A tryptophan sits at one edge of this site on the acyl carrier protein phosphodiesterase of Mariniphaga sp., a helical surface that also offers two phenylalanines, a proline and a leucine among polar neighbours. The binder is a 68-residue minibinder that faces it with two helices. All structures and outcomes here come from computation, and no affinity has been measured.

Target sequence: MNFLAHIYLSGEDEGLKIGNFIGDYVKGKGYLDYPGNISKGIILHRYIDSFTDSHPMVKAAMQPLRPGYGRYSGIVVDIIFDHFLAKYWDNFSSHQLHDFIHNAHVVFLSNFRLLPWRVKQFLPFLIQNRRLASYSSKKGVRRALVLMSKYTSLPSKADFAIQVLEKDEALLQEYFYSFMKDIVLYVENEFSIEVSKPSAQPMPA

Starting binder, the first parent sequence: MSKPLANEILRQLQELAEGVRRDIPDFARLVKRDGGITLQDQRNHAEFSAAQFSAIGAAKAYVRRLAQ

Folding the sequences together gives this model.
Amino acid sequence: MNFLAHIYLSGEDEGLKIGNFIGDYVKGKGYLDYPGNISKGIILHRYIDSFTDSHPMVKAAMQPLRPGYGRYSGIVVDIIFDHFLAKYWDNFSSHQLHDFIHNAHVVFLSNFRLLPWRVKQFLPFLIQNRRLASYSSKKGVRRALVLMSKYTSLPSKADFAIQVLEKDEALLQEYFYSFMKDIVLYVENEFSIEVSKPSAQPMPA
Amino acid sequence: MSKPLANEILRQLQELAEGVRRDIPDFARLVKRDGGITLQDQRNHAEFSAAQFSAIGAAKAYVRRLAQ
Repeated sequence: MNFLAHIYLSGEDEGLKIGNFIGDYVKGKGYLDYPGNISKGIILHRYIDSFTDSHPMVKAAMQPLRPGYGRYSGIVVDIIFDHFLAKYWDNFSSHQLHDFIHNAHVVFLSNFRLLPWRVKQFLPFLIQNRRLASYSSKKGVRRALVLMSKYTSLPSKADFAIQVLEKDEALLQEYFYSFMKDIVLYVENEFSIEVSKPSAQPMPA
Repeated sequence: MSKPLANEILRQLQELAEGVRRDIPDFARLVKRDGGITLQDQRNHAEFSAAQFSAIGAAKAYVRRLAQ
């Protein structure tokens, strides 16, 4: 899962949001250096990634991406699933997406002193590009993939990823909803978290 | 956002910018040690540094708006 989903799966607790946001940058027992629920949020991040990596719907979503991305297919699935989360946000939360993202930015900026150096460098880009909100469109997904391929080892194949997303959208969306149902239940049971729920509209079956 | 909190965040963002600026010479030395620096490598590094300063500036502007 990518940033939007990790923040969403943290529930309302600010410490869990921070810990989940920084989790990739805190290795081993480094979580013990963080106060309160930030430490728990780092552990939550690791559990989410482990659950995601082994989930059959995530593995199924990777298959159409393997020809272009190989071992990086999981990273692209993470972005595609954040795209569906942002696009269909009203099926997952009663908060407006813009307000949810604004709150996350405020939480991270208000705790800037505690953030790892690499996260301090990344957060300004995340805010400037409106990365979390831009995932709601295929154009935003393309831009995110282009930027990642420029600054990471991710293959420069954004056009291929968008073609797969366009061609297989219904199937990938089905995998996303099935996975989200499972991971919300997992997180709520394992961590006693209440993940935000939609207002009056049910999720698509 | 309170003005005292916003001012502290702005100070920390300025410290980030100063830290990023100090890293630029170390990047250049590292690239030379590993086989020299091409003109394209220099352009890529300069472009990335400019993007970092632009993003830090945008974050400062965002924090200032929160304090209004």

Each variant is compared with the parent sequence, the best design up to that point.

## Variant 1: I9E

Once I9E is made, the binder is predicted to grip far more loosely. I9, on the binder's first helix, rests against target L109, and with glutamate the complex cannot be modelled reliably. The likely cost is burying a charge against a hydrophobic side chain.

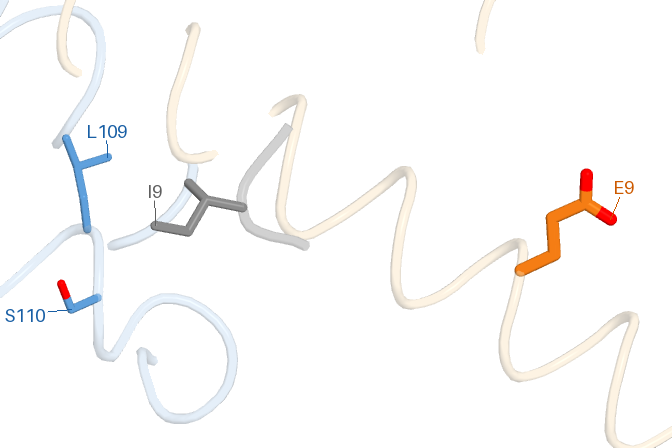
I9E laid onto the parent's pose near target L109 and S110, with the old side chain gray, the new one orange and target residues blue. The close-ups each come from a single predicted structure, whose polar contacts are dashed; only those that persist from model to model count as bonds in the text.

## Variant 2: L16I, A51D, A58K, Y62P

When L16I, A51D, A58K and Y62P are introduced, the predicted complex is much weaker. In the parent, L16 meets target W117, K120 and Q121, while the second helix sets A51 on F125, A58 on Q128 and Y62 among H102, H105, L109 and I127. No dependable arrangement emerges for the variant. A helix-breaking proline and a charge beside F125 are both plausible causes.

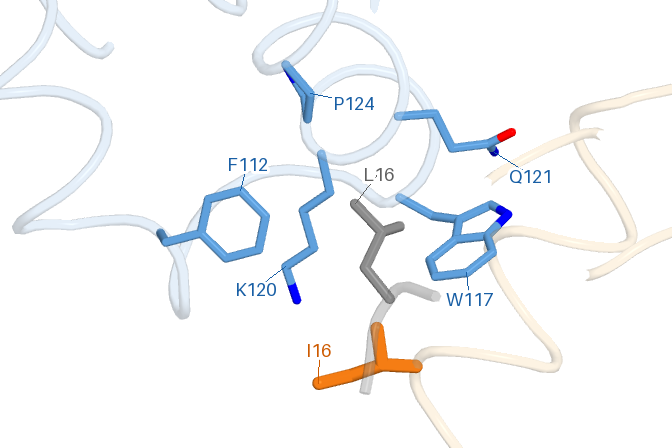
L16I laid onto the parent's pose, with target F112, W117, K120, Q121 and P124.

## Variant 3: Q12E, D23E, F48R, Y62L

For Q12E, D23E, F48R and Y62L, the prediction is essentially no change. Binder E12 gives up target R113 but forms a salt bridge with K120. L62 keeps only L109, losing the hydrogen bonds to H102 and H105. R48 leaves F125 and Y151, E23 has no lasting contact, and binder E47 loses its salt bridge to K150. Either these contacts are dispensable or the new bridge compensates.

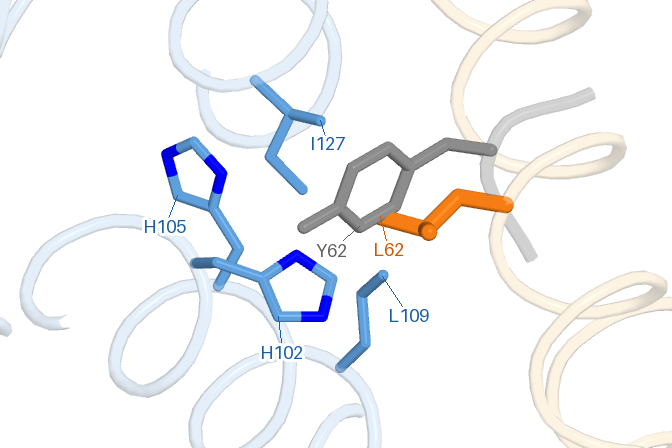
Y62L with target H102, H105, L109 and I127.

## Variant 4: A58R, A59G, V63I

The interaction made with A58R, A59G and V63I loses much of its predicted strength. The original residues lie against target Q128, P124 and L109 respectively, and the variant's placement is uncertain. Glycine may loosen the helix and remove the methyl facing P124, though either larger side chain could also interfere.

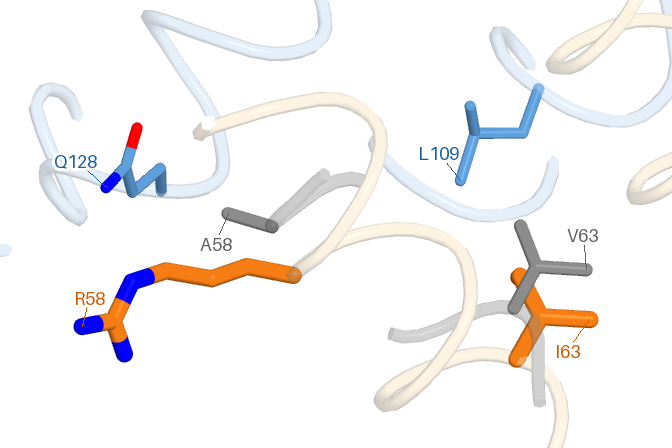
A58R and V63I with target L109 and Q128.

## Variant 5: I9L, L16F, A51V, Y62L

I9L, L16F, A51V and Y62L leave a far weaker predicted binder. No trustworthy model shows what becomes of their contacts around target L109, W117 and F125. Y62L was tolerated in variant 3, so I suspect the other three: hydrophobic replacements can still have an unsuitable shape.

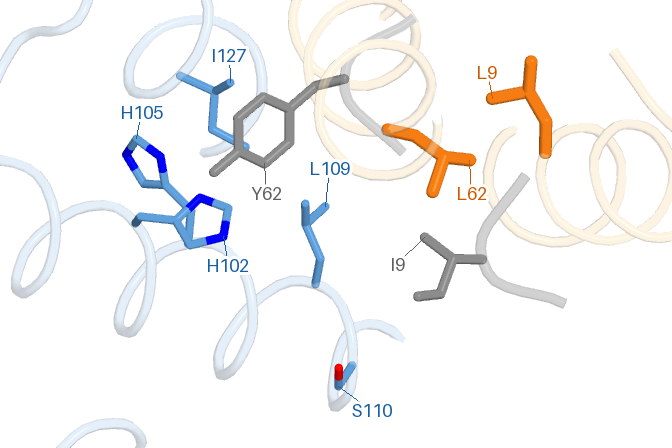
Y62L and I9L laid onto the parent's pose, with target H102, H105, L109, S110 and I127.

## Variant 6: L5E, I9A, Q12E, D23L

Once L5E, I9A, Q12E and D23L are made, the expected grip is looser. Binder A9 only grazes target L109, and binder M1 now lies against L109 and S110. E12 again pairs with K120, while positions 5 and 23 remain marginal. Poorer coverage of L109 by position 9 is the most natural explanation.

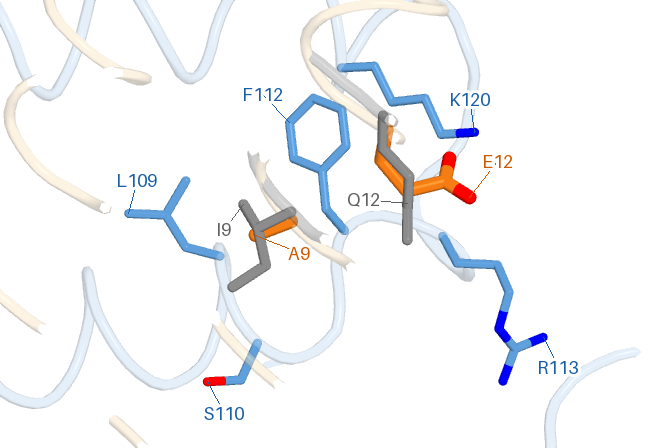
Q12E and I9A with target L109, S110, F112, R113 and K120.

## Variant 7: I56W

When I56W is introduced, the predicted complex is far weaker. Binder I56 leans on target P124, and the tryptophan variant has no well-defined binding position. An indole probably needs more room than this spot allows.

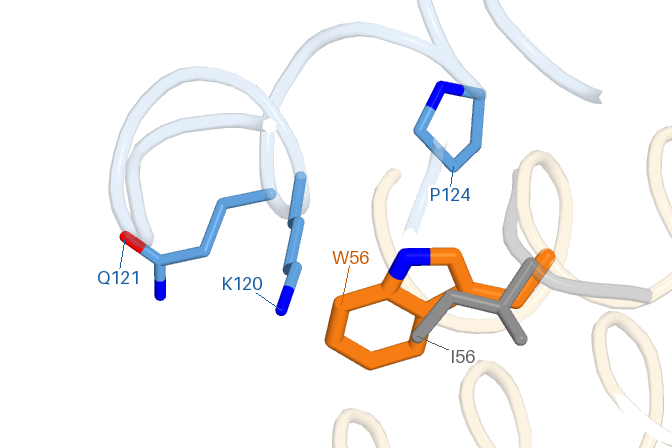
I56W with target K120, Q121 and P124.

## Variant 8: L16V, G35P, N44D

For L16V, G35P and N44D, the prediction is an improvement. Binder V16 keeps target K120 and Q121 and trades W117 for F112. Loop residue P35 and second-helix D44 make no persistent target contact. The shorter valine may seat better, or proline may stiffen the loop; the credit cannot be divided. All three enter the parent sequence.

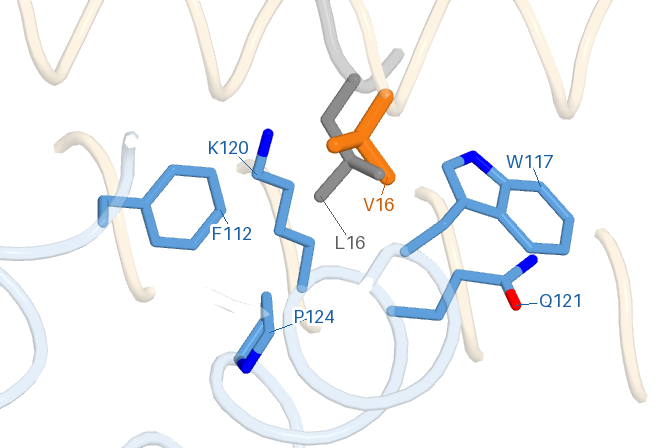
L16V with target F112, W117, K120, Q121 and P124.

## Variant 9: A55R

The interaction made with A55R loses a great deal of predicted strength. Binder A55 nestles against target P124 and F125, and with arginine the model settles on no credible complex. A long, charged side chain seems ill suited to this close, nonpolar contact.

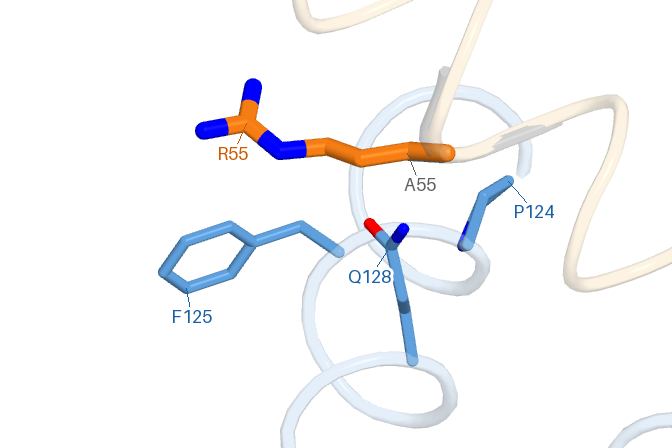
A55R with target P124, F125 and Q128.

## Variant 10: M1R, E47H, A59D

M1R, E47H and A59D leave a much weaker predicted binder. In the parent, M1 skims target V106 and S110, E47 pairs with K150, and A59 touches P124. The new contacts cannot be read reliably. Variant 3 tolerated losing the K150 bridge, so my main suspect is the carboxylate facing P124.

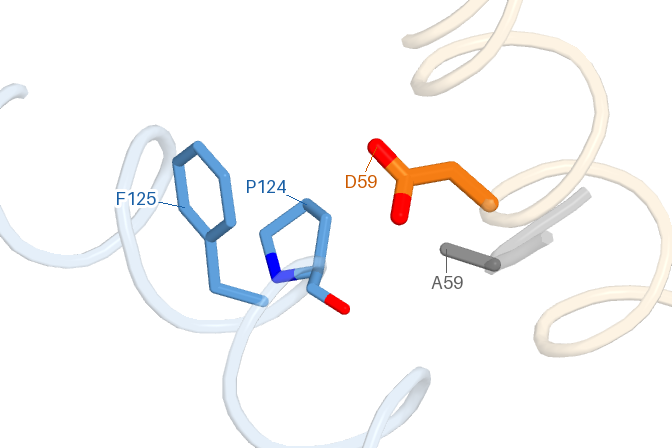
A59D laid onto the parent's pose, with target P124 and F125.

## Variant 11: Q12W, A51I, Q52L, L66M

Once Q12W, A51I, Q52L and L66M are made, the modelled grip is far looser. Binder Q12 had lain along target F112 and R113, A51 and Q52 on F125, and L66 on V106. Added bulk at 12 or 51 could cause crowding, but the variant's position is too uncertain to tell.

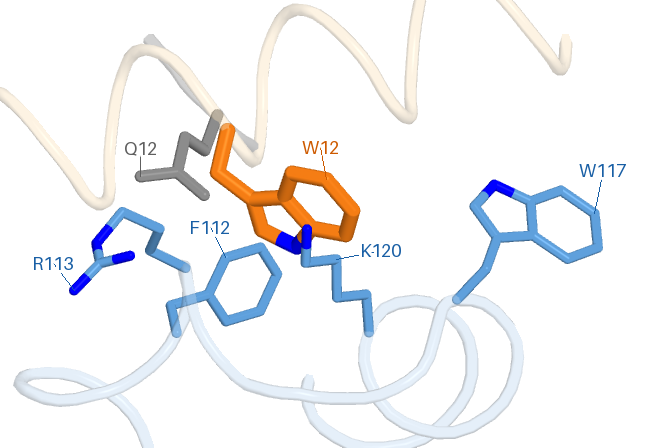
Q12W laid onto the parent's pose, with target F112, R113, W117 and K120.

## Variant 12: A55W

When A55W is introduced, the predicted complex is much weaker. Binder W55 keeps target P124 and F125 and adds Q128, but binder F48, A51 and Q52 all lose F125. The ring appears to prop the helix away, and gains elsewhere, including a hydrogen bond from binder Q12 to K120, do not make up for it.

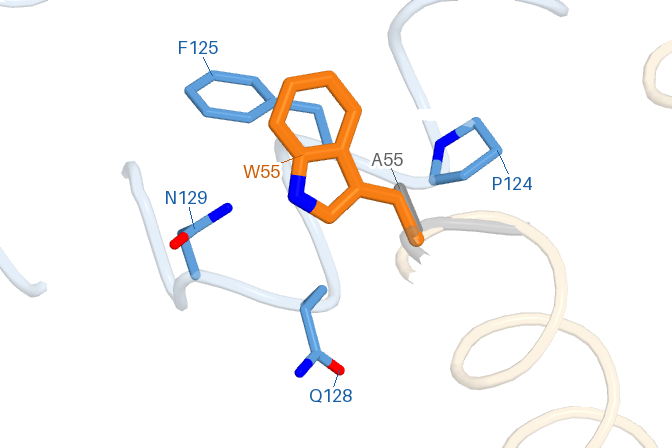
A55W with target P124, F125, Q128 and N129.

## Variant 13: I9T

For I9T, the prediction is an improvement. Binder T9 keeps the contact with target L109, adds F112 and hydrogen-bonds to the L109 backbone. Binder Q12 also bonds to K120, and M1 settles against S110. Threonine retains isoleucine's β-branch and adds an uncharged hydroxyl, a combination that glutamate, leucine and alanine lack, which may explain its advantage. It joins the parent sequence.

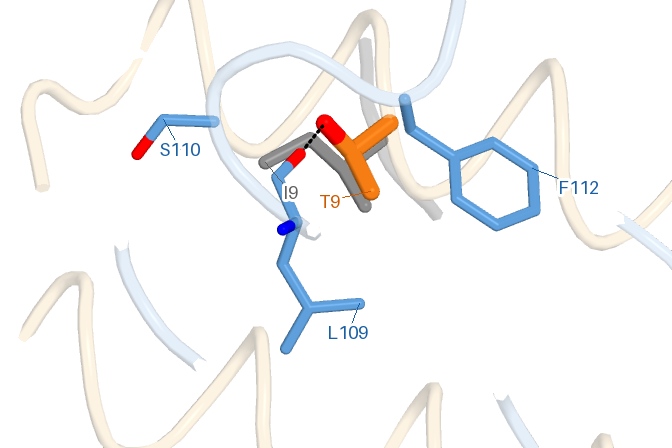
I9T with target L109, S110 and F112.

## Variant 14: Q12Y, F48I, A55H

The interaction made with Q12Y, F48I and A55H loses much of its predicted strength. Binder Y12 touches target K120 without glutamine's hydrogen bond, and I48 keeps only Y151. H55 hydrogen-bonds to Q128, but binder S54 loses its own bond there, and positions 48, 51 and 52 come off F125. The resemblance to A55W points to bulk at 55.

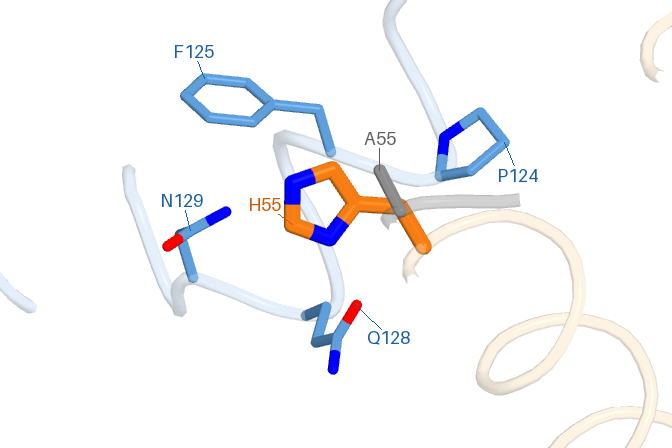
A55H with target P124, F125, Q128 and N129.

## Variant 15: L5E, Q12Y, E15I, F48V

L5E, Q12Y, E15I and F48V leave a binder predicted to be about equally good. Binder I15 reaches target W117 and E8 pairs with R113, while E5 retreats from S110, V48 leaves F125, and Y62 loses H105. Y12 behaves as before. Tolerating it alongside a smaller residue at 48 strengthens the case against H55 in variant 14.

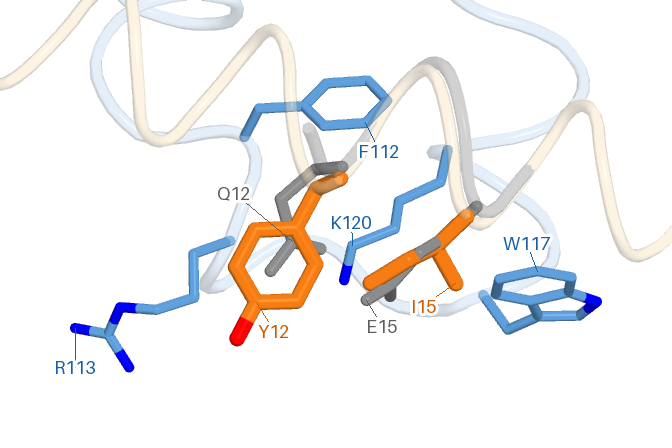
Q12Y and E15I with target F112, R113, W117 and K120.

## Variant 16: Q14E, D23S, P25R, E47D

Once Q14E, D23S, P25R and E47D are made, the binder is expected to grip more tightly. None of these positions holds a steady target contact before or after, and binder F48 and I56 actually lose target Y151 and P124. The contacts do not explain the gain; an effect on the binder's own fold is possible. All four pass into the parent sequence.

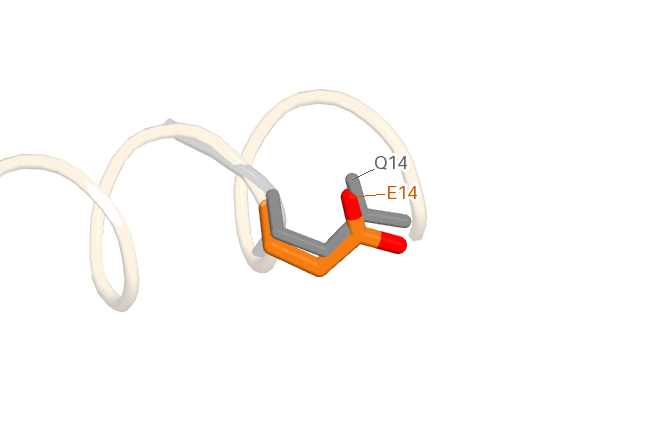
Q14E, with no target residue near enough to be drawn.

## Variant 17: A51V, A58E, Y62M

When A51V, A58E and Y62M are introduced, the predicted complex is about as tight as before. Binder V51 stays on target F125, and E58 adds a hydrogen bond to Q128. M62 keeps H105 and L109 and gains V106, but gives up H102 and I127. Binder I56 regains P124 while T9 loses L109. Gains and losses seem to cancel, and the parent sequence stands.

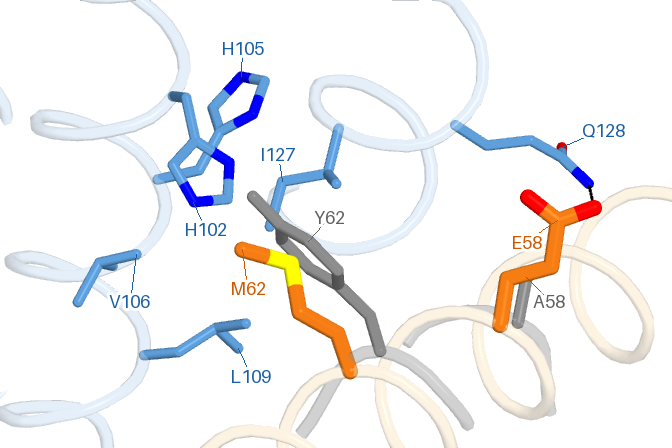
Y62M and A58E with target H102, H105, V106, L109, I127 and Q128.

## What the target asks of a binder

The best design is variant 16, which carries I9T, Q14E, L16V, D23S, P25R, G35P, N44D and E47D. It is predicted to bind far better than the start, with a confidently modelled interface.

Final sequence: MSKPLANETLRQLEEVAEGVRRSIRDFARLVKRDPGITLQDQRDHADFSAAQFSAIGAAKAYVRRLAQ

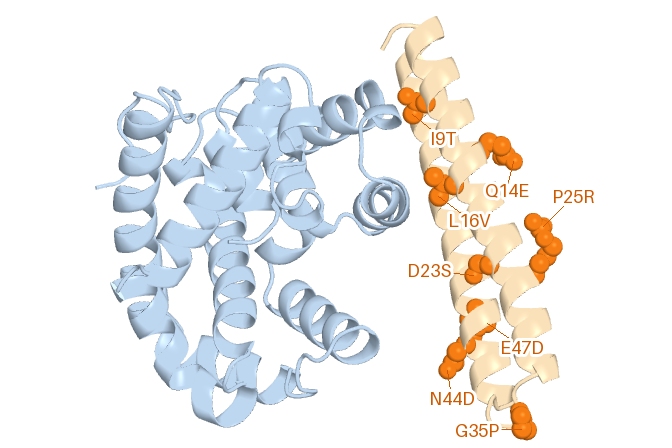
The final complex, with the target pale blue, the binder pale orange and side chains that differ from the start as orange spheres.

On the binder's first helix, the predictions favor threonine at 9, which touches target L109 and F112 and bonds to the backbone. L13 and V16 also cover F112, and Q12 lies along R113 and bonds to K120, though glutamate and tyrosine each appear there in neutral variants.

On the second helix, they favor small residues facing target P124 and F125, above all alanine at 55. Alanine at 59 also looks worth keeping, although it was only changed alongside other mutations. Binder F48, A51 and Q52 surround F125, S54 bonds to Q128, and Y62, V63 and L66 cover the stretch from H102 to L109. Positions 48 and 62 seem more forgiving than their large contacts suggest.

The predictions argue against glutamate at 9, anything bulky at 55 and tryptophan at 56. New hydrogen bonds do not appear to repay lifting the second helix off F125.